# Nanobody Replacements Against an Insect CHCHD7 Helical Surface

The target is coiled-coil-helix-coiled-coil-helix domain-containing protein 7 from Hexapoda, the group that includes insects; the chain shown may be one domain of it. Proteins of this family are small and helical, with paired cysteines that typically form disulfides. The binder is a nanobody, a single antibody domain that reaches its target mainly through three loops, CDR1, CDR2 and CDR3.

Structures and outcomes alike are computed here; nothing has been measured in a laboratory.

Target sequence: MKEDSDERLKRPPHQTNAFKNPCAKEEAMSYKCLDENNFDREKCAIYFANYTKCQEFWTKIRAERRAKGIKPYLPFPEERERIKAEYMKSKEK

Starting nanobody: EVQLVESGGGLVQAGDSLRLSCTASGRIDIYYNMAWFRQAPGKEREFVSVINTDVSLTDYADSVRGRFSISADSAKNTVYLQMNSLKPEDTAVYYCAVISFFAPDPREVSRSDGHWGQGTQVTVSS

Backbone model:
């Protein structure tokens, strides 16, 4: 009557995306807006702008870490909140 | 630290116009989203308008579209809300905010997603 440790795999595409894509939430919000607004890109432009800025930020972080030899160049998810907080604090005088 | 101060609220009659201002102290150029929210008595805080100053995009809640206009003067660290054709249902405390691009939805934000002012009262009598 024993079973079943079980290998039914969860489908974690969001978890996989979040590991490799630090802007996964911004991307998801853009698609959600398009789905809700009959793919009207102009109504969703603010979300595209946020996604673009998020991508630019992490591209800059990767470049800085590569220049310093700090691997991985894209920080692990658990470090990302600290890095974002330090960036905002350093830019607020 | 970033601090925001709203001004321009007051008591007006239905059909009148009013212009709100919000001036930031400290550096806000990295936020890109400046927004107005409002909270009427007994209701939840709701989105009114946002401007993304990097690409000069604006958006509005449906209830104010065509009547309200948001603008920004980046040199003065100031955002404005021009409110025309005011109605009694516009009565609320109006809050300005600067919202980080790390907030995925600048129209539905928590207090941790940016910096917020103390609010200015707008009362529209019939």
């Amino acid at each position: 009557m024993k079973e079943d440790s079980d290998e039914r795999l969860k489908r974690p595409p969001h978890q996989t995306n979040a590991f490799k894509n630090p802007c996964a939430k911004e991307e998801a919000m853009s698609y959600k807006c398009l789905d809700e607004n009959n793919f009207d890109r102009e109504k969703c432009a603010i979300y595209f702008a946020n996604y673009t800025k998020c991508q630019e930020f992490w591209t800059k972080i990767r470049a800085e870490r590569r220049a310093k030899g700090i691997k991985p160049y894209l920080p692990f998810p658990e470090e990302r909140e600290r890095i974002k907080a330090e960036y905002m604090k350093s830019k607020e005088k | 630290e970033v601090q925001l101060v709203e001004s321009g609220g007051g008591l007006v009659q239905a059909g009148d116009s009013l212009r709100l201002s919000c001036t930031a102290s400290g550096r806000i150029d990295i936020y890109y989203n400046m927004a107005w929210f409002r909270q009427a008595p007994g209701k939840e805080r709701e989105f009114v308008s946002v401007i993304n100053t990097d690409v000069s995009l604006t958006d509005y809640a449906d209830s104010v579209r065509g009547r309200f206009s948001i603008s920004a003067d980046s040199a003065k660290n100031t955002v404005y809300l021009q409110m025309n054709s005011l109605k009694p249902e516009d009565t609320a405390v109006y809050y300005c905010a600067v919202i980080s691009f790390f907030a995925p939805d600048p129209r539905e934000v928590s207090r941790s997603d940016g910096h917020w002012g103390q609010g200015t009262q707008v009362t529209v009598s019939s």

Residues are numbered sequentially along each chain. The target site is almost entirely helical. It offers greasy and aromatic side chains (M29, A45, I46, Y47, F57, Y87, M88), a polar N50, and many charges: lysines K25, K43, K53, K84, K91 and K93, with acids E26 and E92. A binder therefore meets oily patches ringed by mostly positive charge.

In the starting model, CDR1 lies near target M88, K91 and E92. CDR2 covers A45 and I46 and reaches K53. CDR3 spans the middle, from K25 and M29 across Y47 and N50 to F57 and M88.

Each round makes one or two replacements in the best design so far. A variant predicted to bind better becomes the new best design; otherwise the best design stays as it is.

## F to D at position 102, P to Q at position 106

Both residues are in CDR3. Binder F102 packs against target F57, K84 and M88, and binder P106 packs against target Y47. Does making both replacements weaken binding?

Result: Yes, and by a large margin in the prediction. The starting design remains the best. The model gives no reliable placement for the variant, so its new contacts cannot be read. A likely reason is that a small, charged aspartate cannot replace the oily aromatic surface of F102 beside F57 and M88, but the share due to Q106 is unknown.

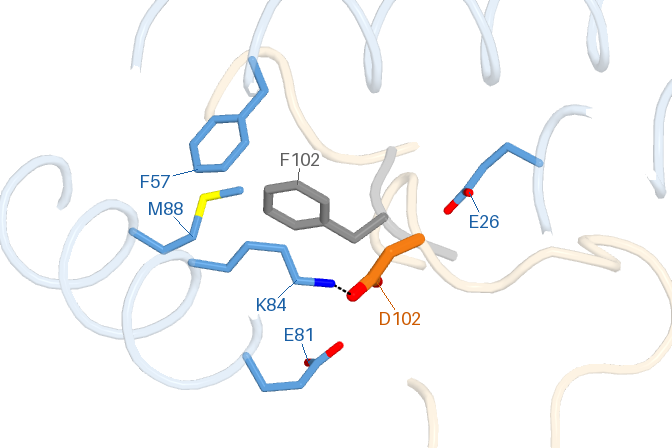
F to D at position 102, with target E26, F57, E81, K84 and M88 drawn; the old side chain is gray, the new one orange and the target blue. The close-ups each come from a single predicted structure, whose polar contacts are dashed; the description keeps to bonds found in a majority of the models.

## N to D at position 33, L to A at position 57

Binder N33, in CDR1, hydrogen-bonds to target N50. Binder L57, in CDR2, packs against target A45. Can you tell me whether this pair improves or worsens binding to the target?

Result: Neither; it is predicted to be about neutral, and the best design is unchanged. D33 keeps the hydrogen bond to N50, and A57 rests on both A45 and I46. Elsewhere, binder S100 gains contact with M88 while D105 loses its packing on Y47. The likely reason is that both new side chains preserve the essential contacts of the old ones.

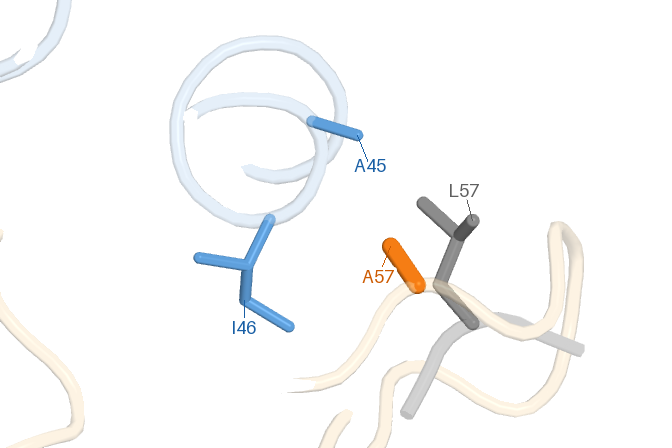
L to A at position 57, with target A45 and I46 drawn.

## R to N at position 27, D to Y at position 105

Binder R27, in CDR1, sits close to target K91, a pairing of like charges. Binder D105, in CDR3, packs against target M29 and Y47 and hydrogen-bonds to Y47. Report the expected binding outcome of the two replacements relative to the best design so far.

Result: Likely comparable, so nothing is carried forward. The N27 side chain hydrogen-bonds to the backbone of K91 and packs against E92. Y105 stays on M29 but loses Y47. Relief of the like-charge pairing may offset that loss, though the pair cannot show this directly.

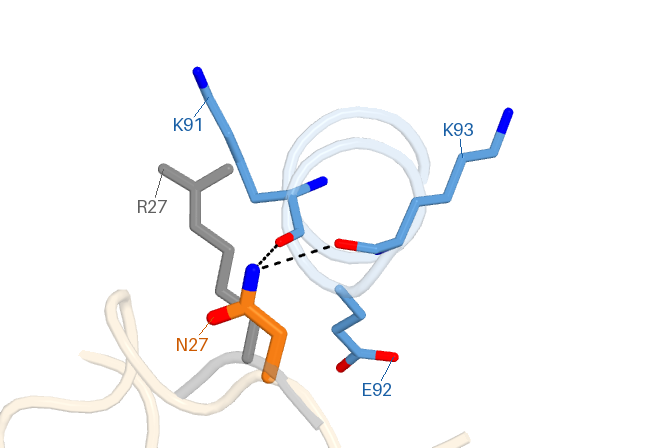
R to N at position 27, with target K91, E92 and K93 drawn.

## V to Y at position 50, P to N at position 106

Binder V50, in CDR2, packs against target I46, and binder P106 packs against target Y47. Does this pair weaken binding?

Result: Yes, it is predicted to bind worse, and the best design stands. No dependable pose is available, so the new contacts are unknown. One plausible reason is size: tyrosine is much larger than valine and may not fit where V50 meets I46. The polar N106 could also contribute, and the two effects are not separated.

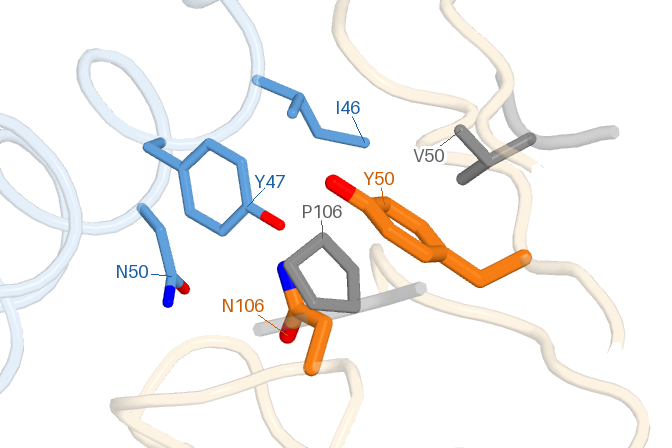
P to N at position 106 and V to Y at position 50, with target I46, Y47 and N50 drawn.

## S to N at position 100

Binder S100, in CDR3, only grazes target M88. Can you tell me whether asparagine here improves or worsens binding?

Result: Neither; the prediction is about level, and S100 stays. N100 packs more fully against M88, and the backbone of binder P104 gains a hydrogen bond to N50. The extra contact brings no visible benefit, perhaps because a polar side chain gains little from an oily methionine.

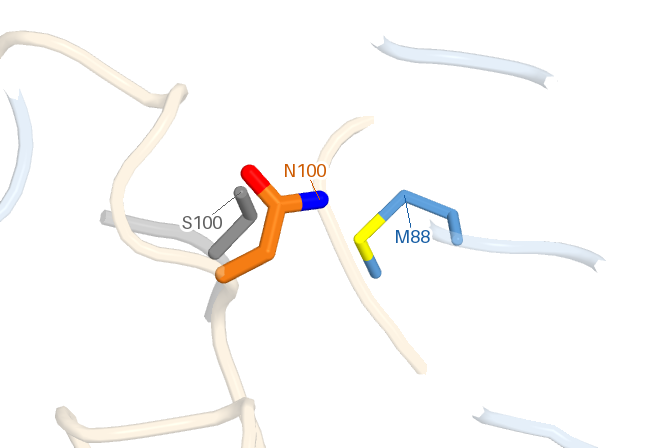
S to N at position 100, with target M88 drawn.

## I to V at position 30, P to A at position 104

Binder I30, in CDR1, packs against target M88 and K91. Binder P104, in CDR3, packs against target K25. Report the expected binding outcome of the pair relative to the best design so far.

Result: Likely comparable; the best design does not change. V30 touches M88, K91 and also Y87. A104 keeps K25, and its backbone hydrogen-bonds to N50. Binder R27 gains packing on E92, while D105 loses Y47 and H115 loses its hydrogen bond to E92. Both replacements stay small and nonpolar, which probably explains why so little changes overall.

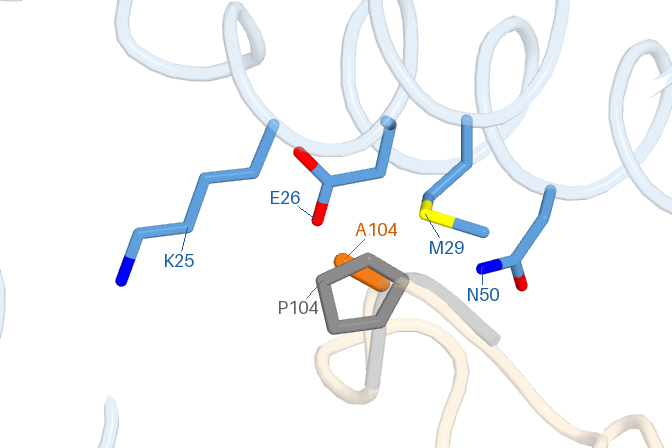
P to A at position 104, with target K25, E26, M29 and N50 drawn.

## R to V at position 107

Binder R107, in CDR3, brushes target Y47. Does valine here weaken binding?

Result: No, predicted binding looks unaffected, and R107 is retained. V107 packs against Y47, and binder P106 gains contact with N50. In exchange, D105 loses its packing on Y47 and H115 loses its hydrogen bond to E92. These gains and losses may simply cancel.

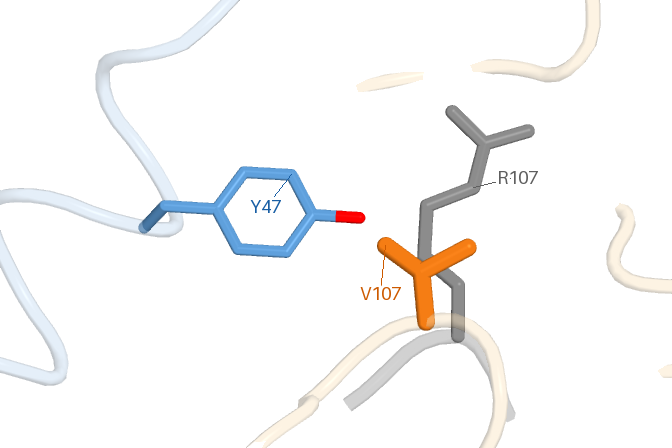
R to V at position 107, with target Y47 drawn.

## Y to R at position 31, F to R at position 102

Binder Y31, in CDR1, packs against target M88 and hydrogen-bonds to E92. Binder F102 packs against target F57, K84 and M88. Can you tell me whether two arginines improve or worsen binding?

Result: They worsen it, according to the prediction, and both aromatics are kept. The variant has no trustworthy pose, so its contacts remain unknown. The probable reason is charge: two positive side chains replace aromatic ones near target lysines such as K84. Which arginine costs more cannot be told.

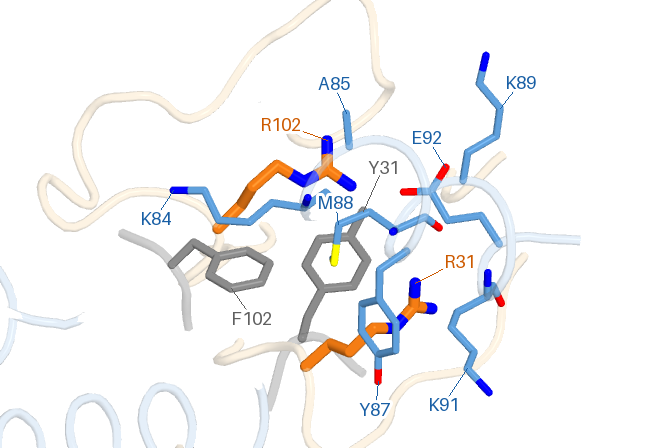
Y to R at position 31 and F to R at position 102, laid onto the earlier design's pose, with target K84, A85, Y87, M88, K89, K91 and E92 drawn.

## A to L at position 103

The backbone of binder A103, in CDR3, hydrogen-bonds to target N50. Report the expected binding outcome of leucine here relative to the best design so far.

Result: Likely comparable, so A103 stays. The backbone hydrogen bond to N50 survives, and small contacts appear elsewhere: R27 on E92 and I30 on Y87. Because the recorded contact at this position comes from the backbone, a change of side chain plausibly matters little.

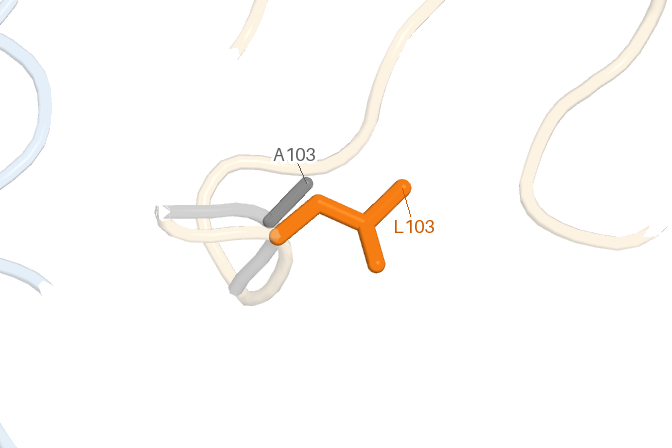
A to L at position 103, with no target residue close enough to be drawn.

## N to L at position 33, P to V at position 104

Binder N33 hydrogen-bonds to target N50, and binder P104 packs against target K25. Does this pair weaken binding?

Result: No, it is predicted to strengthen it. L33 and V104 are both carried forward in a new best design. L33 only grazes I46, while binder Y32 now hydrogen-bonds to N50. V104 stays on K25 and adds a backbone hydrogen bond to N50. R27 packs against E92, and its side chain hydrogen-bonds to the backbone of K93. Some packing is lost: N52 from I46, F101 from C54 and D105 from Y47. Y32 may compensate for the lost N33 bond, but the contacts do not show which replacement brings the gain.

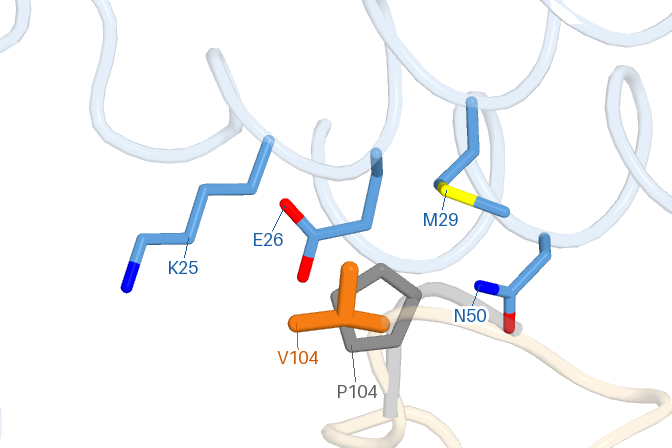
P to V at position 104, with target K25, E26, M29 and N50 drawn.

## D to Y at position 105, R to W at position 107

In the new best design, binder D105 packs against target M29 and hydrogen-bonds to Y47, while binder R107 packs against Y47. Can you tell me whether these two aromatic replacements improve or worsen binding?

Result: They worsen it in the prediction, and neither is kept. Y105 remains on M29, but W107 finds no lasting target contact. The V104 backbone loses its hydrogen bond to N50, and P106 loses I46. Binder D59 gives up its packing on I46 for a hydrogen bond to Y47, while N52 regains I46 and F101 regains C54. The large W107 may disturb the loop without earning contact of its own, though Y105 may share the blame.

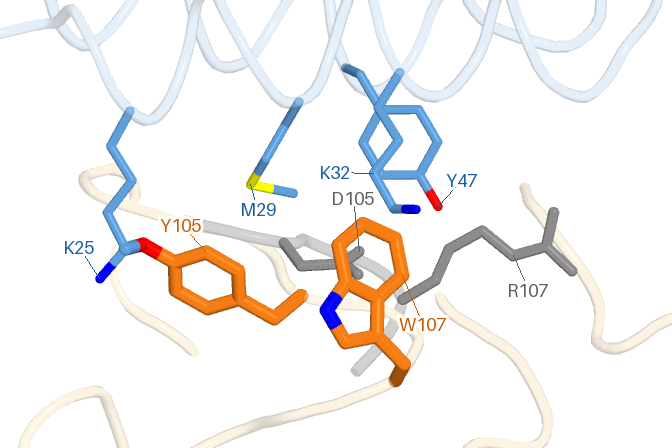
D to Y at position 105 and R to W at position 107, with target K25, M29, K32 and Y47 drawn.

## P to V at position 106, R to S at position 111

Binder P106 packs against target I46, Y47 and N50. Binder R111, also in CDR3, has no steady target contact. Report the expected binding outcome of the pair relative to the best design so far.

Result: Likely improved, so V106 and S111 join the best design. V106 keeps Y47 and N50 but not I46, which N52 now covers. S111 still touches nothing steadily, and the V104 backbone loses its hydrogen bond to N50. Valine preserves a nonpolar surface against Y47, but the contacts do not account for the improvement, and a part played by S111 cannot be excluded.

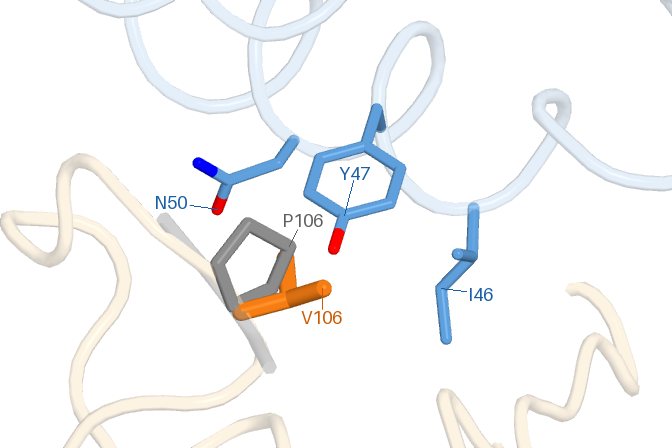
P to V at position 106, with target I46, Y47 and N50 drawn.

## V to T at position 55, H to N at position 115

Binder V55, in CDR2, lightly touches target A49. Binder H115, in CDR3, has no steady target contact in the current best design. Does this pair weaken binding?

Result: No, predicted binding looks unaffected, and the best design stays as it is. Neither T55 nor N115 makes a steady contact. The simplest reading is that both positions lie at the margin of the interface, where modest changes in side chain have little to act on.

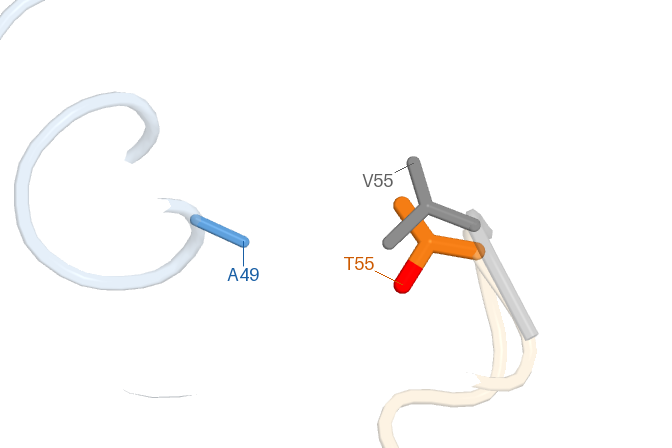
V to T at position 55, with target A49 drawn.

## D to R at position 105

Binder D105 packs against target M29. Can you tell me whether arginine here improves or worsens binding?

Result: It worsens it, and the predicted loss is large; D105 is retained. R105 still packs against M29, L33 gains I46, and D59 gains a hydrogen bond to Y47, so lost contact is not the explanation. Charge is the likelier one: this replacement turns a negative side chain positive on a target surface already rich in lysine.

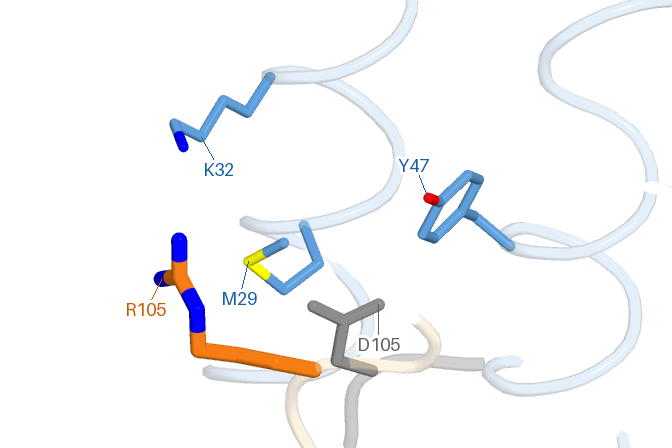
D to R at position 105, with target M29, K32 and Y47 drawn.

## R to Q at position 27, V to W at position 50

Binder R27 packs against target E92 and K93, and its side chain hydrogen-bonds to the backbone of K91 and K93. Binder V50 grazes target I46. Report the expected binding outcome of the pair relative to the best design so far.

Result: Likely impaired, and severely, so both residues stay. The model offers no pose firm enough to read contacts from. Tryptophan's bulk in place of valine is a reasonable suspect, but losing R27 may also matter, and the pair does not separate them.

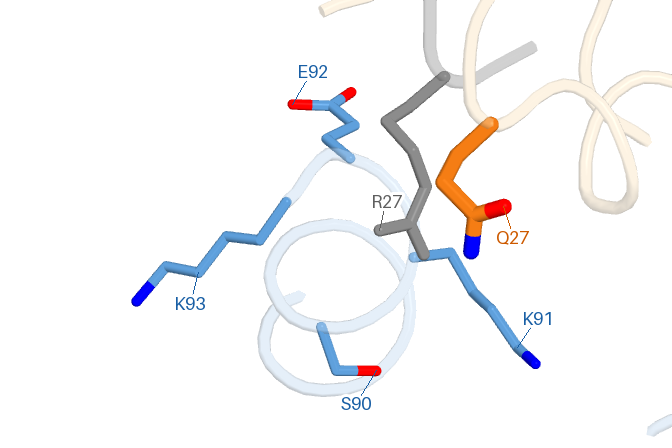
R to Q at position 27, with target S90, K91, E92 and K93 drawn.

## D to E at position 29

Binder D29, in CDR1, forms a salt bridge with target K91. Does glutamate, which has the same charge on a longer side chain, weaken binding?

Result: No, it is predicted to strengthen it, and E29 enters the best design. Yet E29 only grazes K91, so the salt bridge is no longer seen, while binder D113 gains packing on M88. The contacts do not explain the gain. What can be said is that negative charge is kept near a lysine.

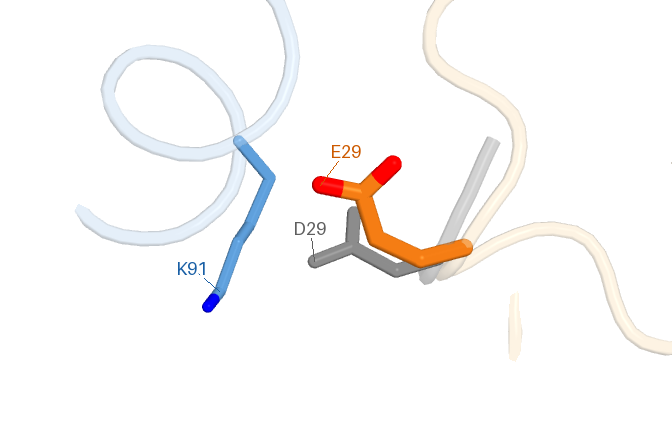
D to E at position 29, with target K91 drawn.

## F to M at position 101, R to D at position 107

Binder F101, in CDR3, packs against target K53, F57 and Y87, and binder R107 grazes Y47. Can you tell me whether this pair improves or worsens binding?

Result: It worsens it, by the prediction, and the best design is unchanged. M101 touches the same three target residues, but D107 has no steady contact. I30 gains Y87 and S100 loses M88. Methionine lacks the aromatic ring that F101 offers F57 and Y87, which may be part of the cost; the charge reversal at position 107 may be another.

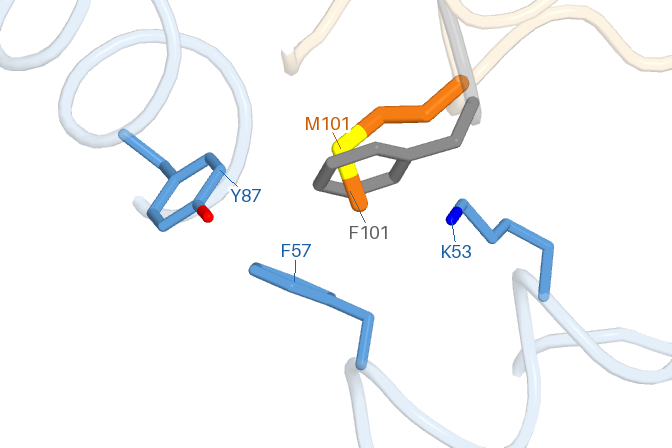
F to M at position 101, with target K53, F57 and Y87 drawn.

## V to E at position 50, V to S at position 106

Binder V50 grazes target I46, and binder V106 packs against target Y47 and N50. Report the expected binding outcome of the pair relative to the best design so far.

Result: Likely impaired, by a large margin, so both valines remain. With no reliable pose, the new contacts are unknown. Both replacements swap a nonpolar side chain for a polar or charged one, a poor match for the oily side chain of I46 and the ring of Y47. Their separate costs are not known.

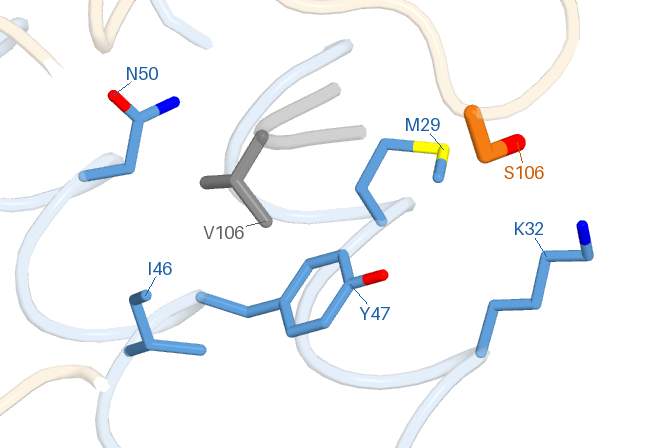
V to S at position 106, laid onto the earlier design's pose, with target M29, K32, I46, Y47 and N50 drawn.

## R to K at position 107

Binder R107 grazes target Y47. Does lysine, which keeps the positive charge, weaken binding?

Result: Yes, it is predicted to, and R107 stays. K107 actually packs against Y47, and V50 gains I46, while N52 loses I46 and D113 loses M88. The contacts do not clearly explain the drop; it shows that keeping the charge and adding a contact need not be enough.

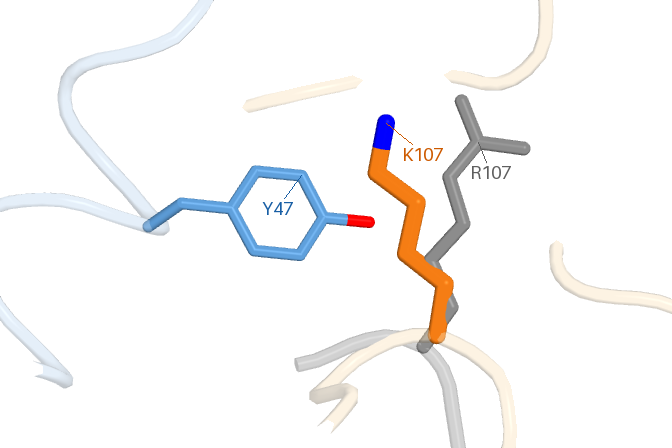
R to K at position 107, with target Y47 drawn.

## The best design overall

The best design carries E29, L33, V104, V106 and S111. It is predicted to bind far better than the starting nanobody, with moderate confidence in its modelled interface.

Final nanobody: EVQLVESGGGLVQAGDSLRLSCTASGRIEIYYLMAWFRQAPGKEREFVSVINTDVSLTDYADSVRGRFSISADSAKNTVYLQMNSLKPEDTAVYYCAVISFFAVDVREVSSSDGHWGQGTQVTVSS

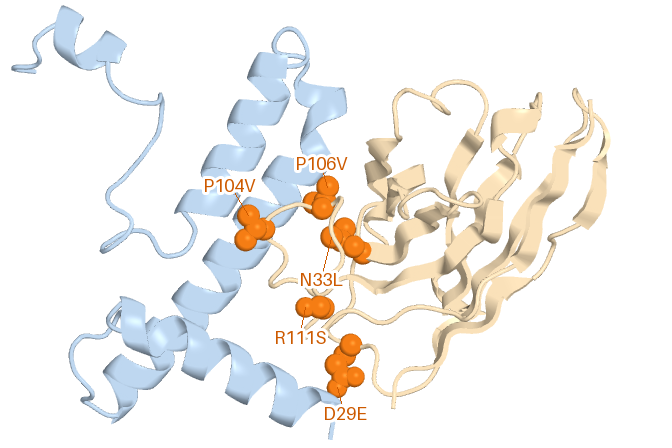
The whole final complex, with the target pale blue, the binder pale orange and the side chains that differ from the start shown as orange spheres.

## What this target wants from a binder

The predictions favor an aromatic core in CDR3. Binder F102 covers target F57, K84, Y87 and M88, and F101 covers K53, F57 and Y87. Aspartate and arginine at position 102 both fare badly, and methionine at 101 does too, though each was tried with a partner. Y31 adds packing on M88 and a hydrogen bond to E92; its one replacement, arginine, also came in a losing pair.

Around Y47 and I46, the predictions favor compact, nonpolar side chains. Valine at 106 belongs to an improving pair, whereas glutamine, asparagine and serine there all appear in losing pairs. At position 50, valine is the safe choice: tyrosine, tryptophan and glutamate all sit in losing pairs. Valine at 104, against K25, also belongs to an improving pair, while alanine there is tolerated.

Charge needs care on this lysine-rich surface. Arginine at 105, tested alone, is strongly disfavored, while tyrosine there gives mixed results in pairs. Glutamate at 29, also tested alone, is favored near K91. D54 holds a salt bridge to K53 in the final model but was never varied.

N50 is a useful polar anchor, reached by Y32 and by the backbone at 103. That may be why position 103 accepts leucine, and why position 33 can give up its own hydrogen bond.

Other positions look more forgiving: 30, 55, 57, 100 and 115 all accept modest changes. Position 107 is less simple, since valine is neutral in the starting design while lysine is unfavorable in a later one. The broad advice is to keep the aromatic core, keep its neighbors small and nonpolar, and avoid adding positive charge at 105. A new contact alone does not promise a better prediction.